# Designing a minibinder against a PadR regulator

The target is a transcription regulator PadR N-terminal domain-containing protein from Chloroflexota.

Target sequence: MAWLAAGGPSYMNPFVGLVLSKGGGLLPLYVLHLLWRKPRFGNDIMRELEQRSNGTWASNPGAIYPLLRLLERNGLLRGEWEDADRRTRRIYHLTEQGRQEYLQLKEMMKPGLEEALGVLRELYDELYEKA

Starting binder sequence: SIEELIKIKNKLFDIIEKLTDKILDVLERLEEKNGGKLSKKIIKELQKYAKLTDKFTEVSKSKNEESLIKAIKVLIEMIKQQIKILEQAEKE

The predicted pose of the binder on its target:
Amino acid sequence: MAWLAAGGPSYMNPFVGLVLSKGGGLLPLYVLHLLWRKPRFGNDIMRELEQRSNGTWASNPGAIYPLLRLLERNGLLRGEWEDADRRTRRIYHLTEQGRQEYLQLKEMMKPGLEEALGVLRELYDELYEKA
Amino acid sequence: SIEELIKIKNKLFDIIEKLTDKILDVLERLEEKNGGKLSKKIIKELQKYAKLTDKFTEVSKSKNEESLIKAIKVLIEMIKQQIKILEQAEKE
Repeated sequence: MAWLAAGGPSYMNPFVGLVLSKGGGLLPLYVLHLLWRKPRFGNDIMRELEQRSNGTWASNPGAIYPLLRLLERNGLLRGEWEDADRRTRRIYHLTEQGRQEYLQLKEMMKPGLEEALGVLRELYDELYEKA
Repeated sequence: SIEELIKIKNKLFDIIEKLTDKILDVLERLEEKNGGKLSKKIIKELQKYAKLTDKFTEVSKSKNEESLIKAIKVLIEMIKQQIKILEQAEKE
């Protein structure tokens, strides 16, 4: 949790910077959410993001795979190759630390999400429901 | 068919995942070797990769067959760029 909020400067190479700038900062939260529900292959995570994006949250393997590795290095996920010799697909599990960080991150981000929804609701009402 | 293109795209994702794992391992070793810094050459190659990831996002906004073919072509370019990053890192 704290290092996600702090930006994690000791891990900041161009891949990490790319990852943290995607999705308005919600990408780590949603990835943890998907794994909180069940273990998933990396390409399953990609497909879930594509389905949800509807053009606003475009999936990006250049962001998702570095994020998964970053979360694993910090102990939030555990990944295993399906075939250790060929390394064809990697399945990810949320660790207990990852579960706790997900719950804390969710609470930390809630006020900002509520504020954004309120602004959008007021704008929508002004543009469409008062006509 | 669109189903066949989606299967190809998913296989390319898996290849990118594998190469990303290798790249991150190599970058970590280079940073340790050079006091937390990466060379200008490596940074340039990573920036080229970052531009390709942005292109992938742009072409993937549409979901039709033409956009899927474009997305696959960008993924192939991303893999080529990942290989270039690994080759440059090996020289250092």

All structures here are computed, and every verdict on binding comes from a prediction of the interface rather than a measurement.

## 1. F13M + F56L

Can the binder trade two aromatic rings for aliphatic side chains? Its F13, on helix 1, rests against target M46, P61 and Y65, while its F56, on helix 2, meets target N60 and P61.

The design is a poorer predicted binder than the reference, meaning the best design so far, on which each new one is built. It has no reliable placement on the target. Ring packing around target P61 may matter, though either substitution could be responsible. The starting sequence remains the reference.

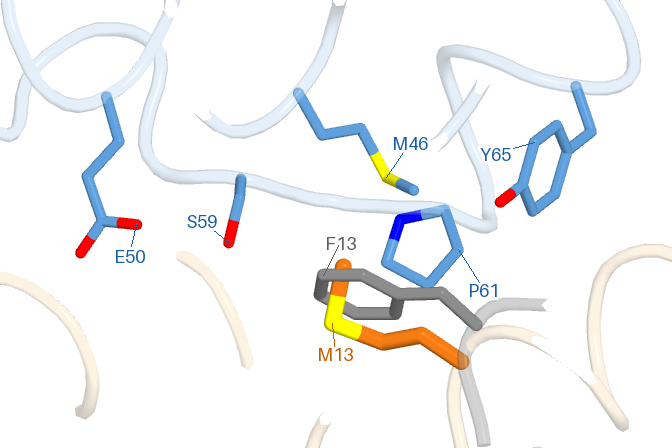
F13M beside target M46, P61 and Y65, with the old side chain gray, the new one orange and target residues blue. Here and below, any dashes link polar atoms that lie close in one sampled model; the text goes by what most predictions agree on, which may be fewer bonds.

## 2. D14R

What follows from reversing the charge of binder D14, which hydrogen-bonds from helix 1 to target N43?

A poorer predicted binder results, with no dependable pose. Arginine probably forfeits the hydrogen bond and brings positive charge close to target R89. D14 stays.

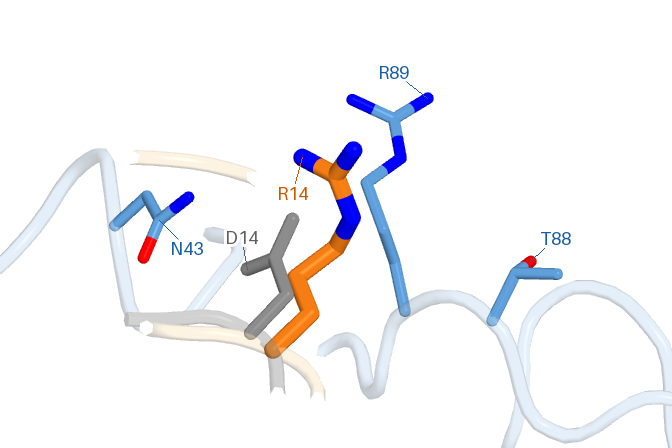
D14R near target N43, T88 and R89.

## 3. E17F

Binder E17, on helix 1, lies against target Y65 and hydrogen-bonds to Y92. How does phenylalanine fare among these tyrosines?

It makes a poorer predicted binder, whose position is uncertain. A ring could in principle stack with tyrosine, but it cannot replace the carboxylate's hydrogen bond, which may be the more valuable interaction. E17 is kept.

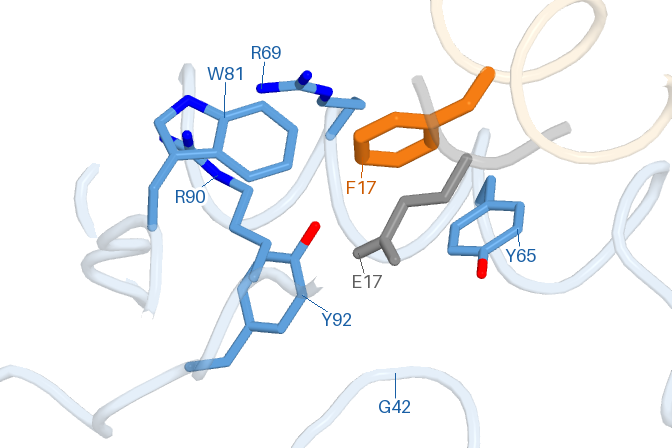
E17F among target Y65, W81, R90 and Y92.

## 4. E28D

Does length matter at binder E28, a helix 1 residue that lies along target R73 and forms a salt bridge with it?

The design is about as good a predicted binder as the reference. Aspartate gives up the packing but keeps the salt bridge, suggesting that charge counts for more than reach here. The reference retains E28.

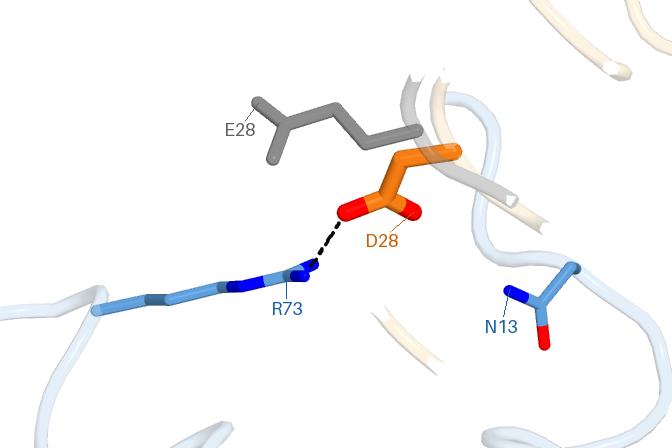
E28D with target N13 and R73.

## 5. K9L + F56M

What if leucine replaces binder K9, the helix 1 salt-bridge partner of target E50, while methionine replaces the binder's F56 ring beside target N60 and P61?

This pair gives a poorer predicted binder and is dropped. No trustworthy pose emerges. Losing the charge pair or the flat ring could explain it, but the two effects cannot be separated.

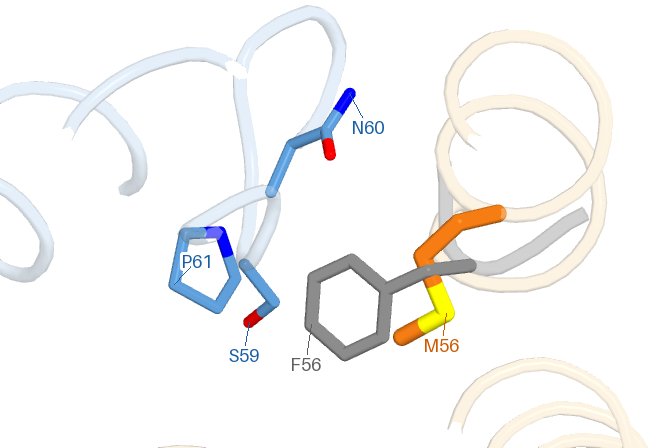
F56M next to target S59, N60 and P61.

## 6. T20Y + D21E

How does the middle of helix 1 respond to larger side chains? Binder T20 sits against target Y65 and P66, and binder D21 forms a salt bridge with target R69.

The design is a poorer predicted binder, so the reference stands. Its contacts cannot be assigned confidently. Tyrosine may be too bulky for threonine's space, and the longer acid may carry a cost of its own.

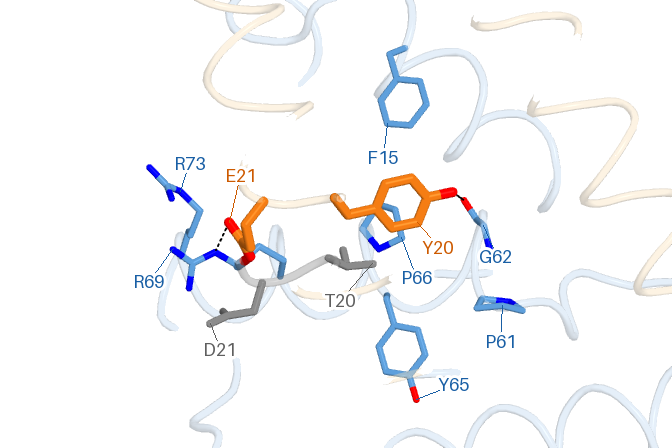
T20Y + D21E facing target Y65, P66 and R69.

## 7. F13W + E17D

Can a bigger ring pair with a shorter acid? Binder F13 touches target M46, P61 and Y65, while binder E17 touches that same Y65 and hydrogen-bonds to target Y92.

Together they yield a poorer predicted binder, and neither is kept. The model finds no convincing arrangement. Each substitution preserves its chemical class, so a changed fit around target Y65 is a plausible cause.

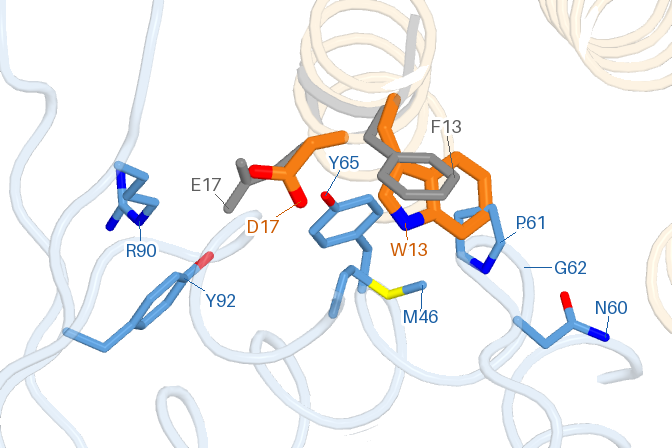
F13W + E17D laid onto the earlier design's pose, near target M46, P61, Y65 and Y92.

## 8. L27I

Binder L27, toward the end of helix 1, only grazes target N13. What does moving its branch point do?

The result is neither a clearly better nor a clearly poorer predicted binder. Isoleucine settles against target N13 and F15, but this extra contact at the rim apparently adds little. L27 remains.

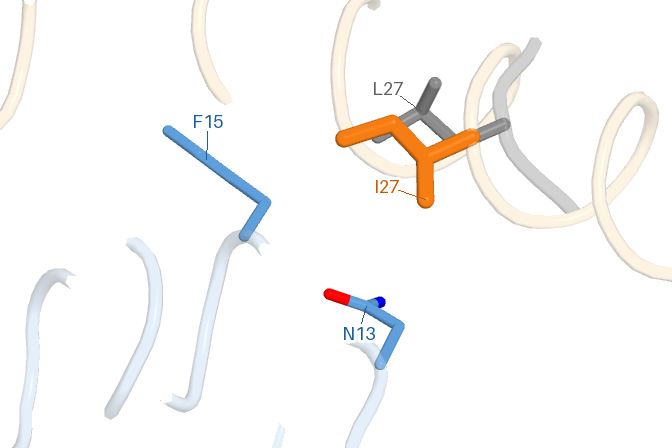
L27I beside target N13 and F15.

## 9. I16V + L24Y

What comes of shrinking one helix 1 hydrophobe and enlarging another? Binder I16 contacts target P61 and Y65, and binder L24 contacts target F15 and R69.

Out comes a poorer predicted binder with no well-defined pose, and it is set aside. Valine may leave a gap, tyrosine may crowd its neighbours, or both.

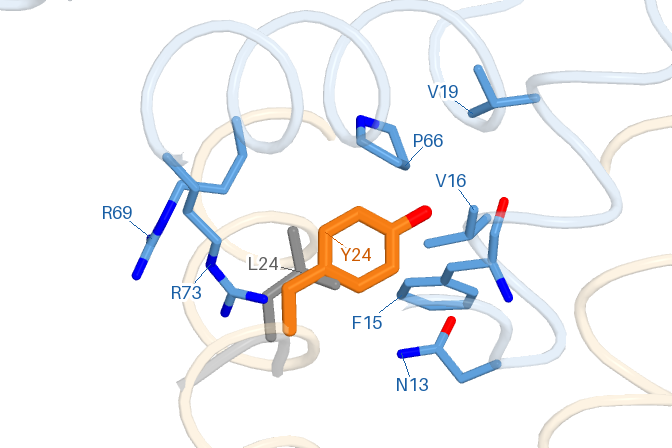
L24Y laid onto the earlier design's pose, near target F15, P66, R69 and R73.

## 10. T53S

How much does a methyl group matter on helix 2? Binder T53 presses against target G62 and shares a backbone hydrogen bond with target N60.

The design is a far better predicted binder and becomes the reference. Serine hydrogen-bonds to target N60 and to the backbone of G62. Helix 1 gains packing too: binder F13 with target N43, binder E17 with target Y92, and binder L24 with target Y11. Glycine leaves its backbone accessible, and removing the methyl probably lets the hydroxyl reach it while the whole binder seats more closely.

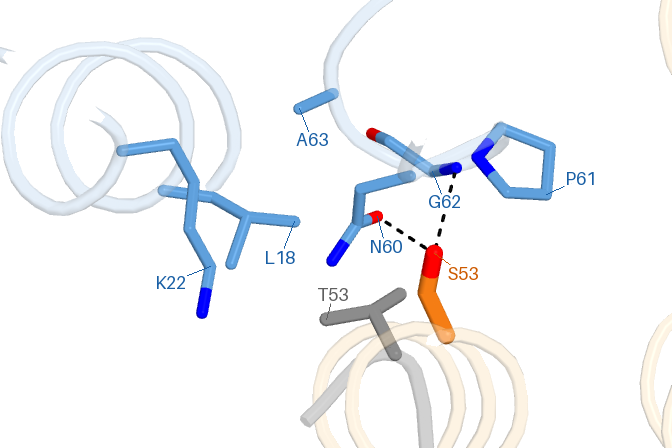
T53S at target N60, P61, G62 and A63.

## 11. T57D

Does an acid suit binder position 57, one turn beyond S53? The threonine there touches target A58 and hydrogen-bonds to target N60 and the S59 backbone.

Against the new reference, this is a poorer predicted binder, and T57 stays. Aspartate still bonds to target N60 and adds a salt bridge with target K22. However, the hydrogen bonds from binder S53 to target G62 and from binder D54 to target N60 disappear, as does binder L24's contact with target P66. The charge pair and some new packing elsewhere seem not to repay the disturbed fit.

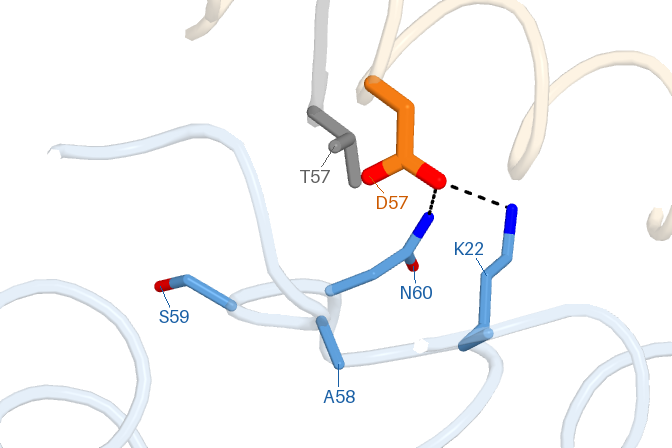
T57D with target K22, A58, S59 and N60.

## 12. E31I + T57D

What happens when T57D, beside target A58, S59 and N60, is joined by a hydrophobic substitution late in helix 1? Binder E31 lies against target S10 and Y11, hydrogen-bonding to the former and to the latter's backbone.

The combination is a far poorer predicted binder and is discarded. Binder D57 again pairs with target K22, but the isoleucine merely brushes target N13, and binder L24 loses target Y11, M12 and P66. Since T57D alone costs less, E31 probably helps anchor this end of the helix.

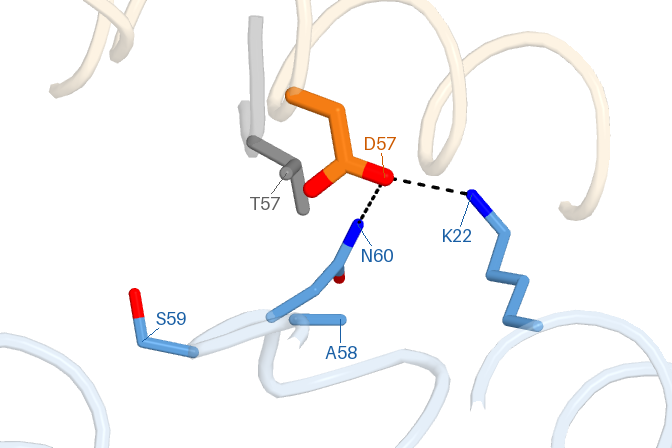
The T57D substitution of this pair, near target K22, S59 and N60.

## 13. D21E

Binder D21 forms a salt bridge with target R69. Is glutamate interchangeable with it?

One added methylene makes a far poorer predicted binder, so D21 is retained. The salt bridge survives, and the only contact lost is between binder L24 and target M12. The contacts do not explain so large a drop.

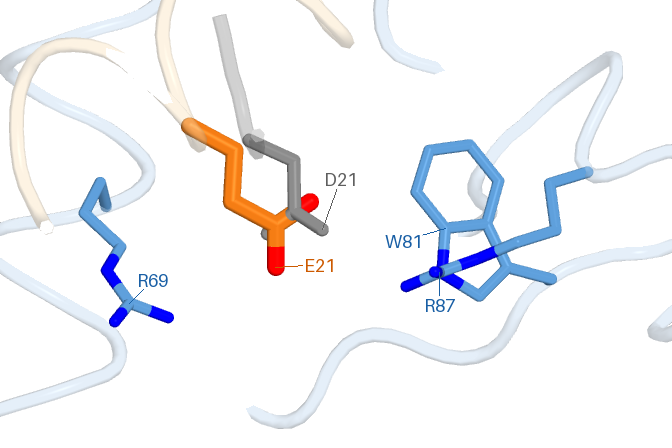
D21E beside target R69, W81 and R87.

## 14. D14F + E31S

Can helix 1 exchange two acids for neutral residues? Binder D14 hydrogen-bonds to target N43 and touches R89, while binder E31 bonds to target S10 and the Y11 backbone.

This design is a far poorer predicted binder and goes no further. It cannot be placed with confidence. Phenylalanine lacks aspartate's hydrogen-bonding group and serine may be too short to stand in for glutamate, so polar anchors could be failing at both sites.

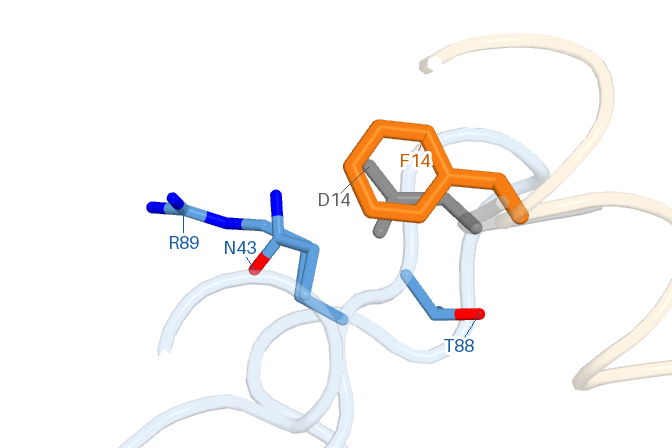
D14F near target N43, T88 and R89.

## 15. S53Y + D54E

What do longer side chains do on helix 2? Binder S53 hydrogen-bonds to target N60 and the G62 backbone, and binder D54 bonds to that N60 while pairing with target K22.

They produce a far poorer predicted binder, leaving the reference unchanged. No credible pose is found. The advantage of serine over threonine suggests little room for tyrosine, although D54E may contribute.

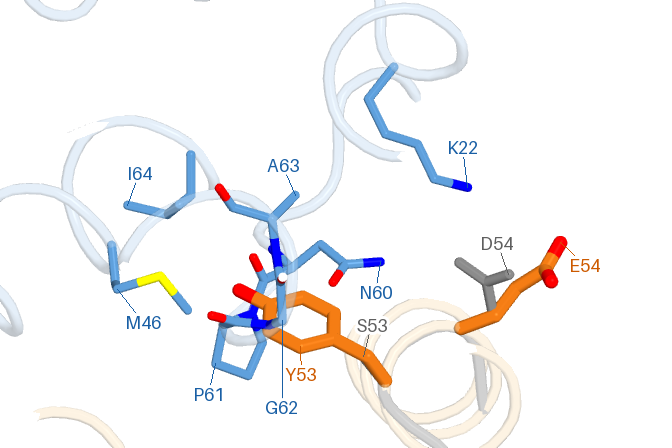
S53Y + D54E laid onto the earlier design's pose, near target K22, N60 and G62.

## 16. E17D + L27Y

Binder E17 lies against target Y65 and Y92, hydrogen-bonding to the latter, and binder L27 now rests on target Y11 and F15. How do a shorter acid and an added ring fare?

The design is a far poorer predicted binder and is not adopted. Aspartate keeps the bond to target Y92 and also engages R69, while tyrosine meets target N13 and F15. The binder shifts: its L24 leaves target Y11 and M12, and its D25 switches from target R69 to R73. That displacement may outweigh the new contacts, though which substitution drives it is unclear.

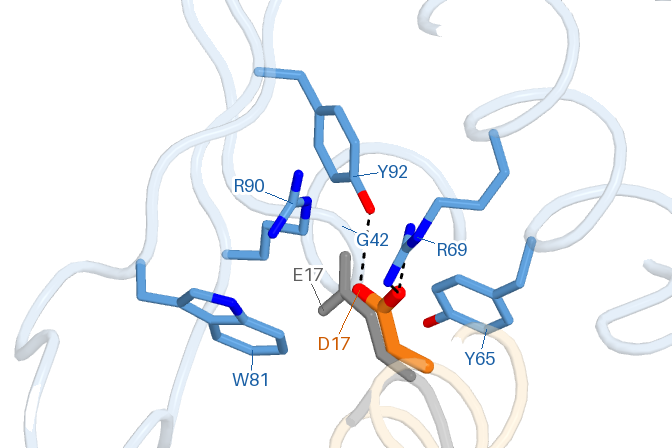
E17D among target Y65, R69, R90 and Y92.

## 17. F13Y + A50L

What if binder F13, against target N43, M46 and P61, gains a hydroxyl while binder A50, on helix 2 and scarcely reaching target L18, grows to leucine?

The pair makes a better predicted binder and becomes the reference. Tyrosine stays against target N43 and M46, gives up P61 and hydrogen-bonds to E50. Leucine covers target P14 and F15, while binder L46 loses that F15 contact and binder E17 loses its packing with target Y92. Both the new hydrogen bond and the fuller hydrophobic patch could help, but neither substitution is tested alone.

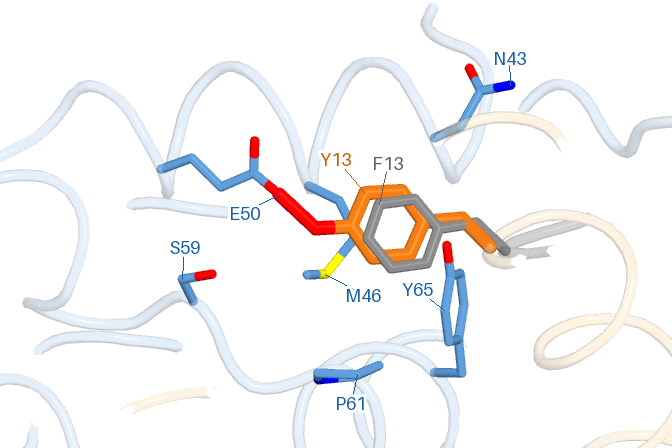
F13Y with target N43, M46, E50 and P61.

## The resulting design

The best design overall carries F13Y + A50L + T53S and is a far better predicted binder than the start, with a confidently modelled interface.

Final sequence: SIEELIKIKNKLYDIIEKLTDKILDVLERLEEKNGGKLSKKIIKELQKYLKLSDKFTEVSKSKNEESLIKAIKVLIEMIKQQIKILEQAEKE

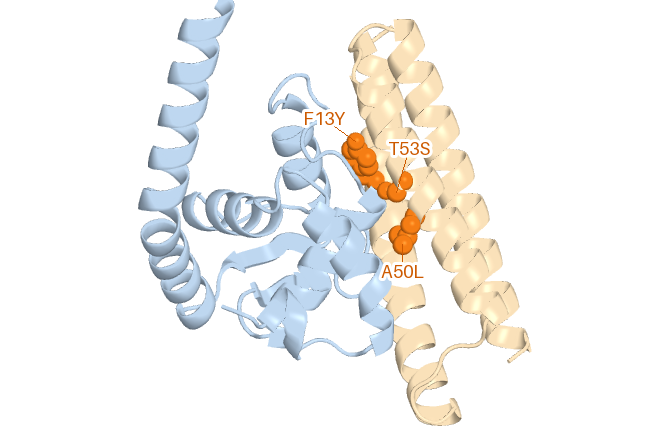
The whole final complex, with the target pale blue, the binder pale orange and the side chains of F13Y + A50L + T53S as orange spheres.

## What this target wants from a binder

On binder helix 2, the predictions most clearly favor serine at 53, small enough to hydrogen-bond at target N60 and G62, with binder D54 and T57 completing the polar network. Leucine at 50, over target P14 and F15, is favored together with tyrosine at 13 on helix 1.

Binder I16, T20, L24 and F56 supply packing across target F15, P61, Y65 and P66. Around them, the predictions favor the binder's existing acids: D14 for target N43, E17 for target Y92, D21 for target R69, and probably E31 for target S10 and Y11. In the starting design, position 28 accepts either acid, and 27 either leucine or isoleucine.

The predictions argue against swapping those anchoring acids for hydrophobic or positive residues, lengthening D21, or placing aspartate at 57. On the weaker evidence of paired substitutions, they also discourage tyrosine at 20, 24, 27 or 53, and removing the rings at 13 and 56.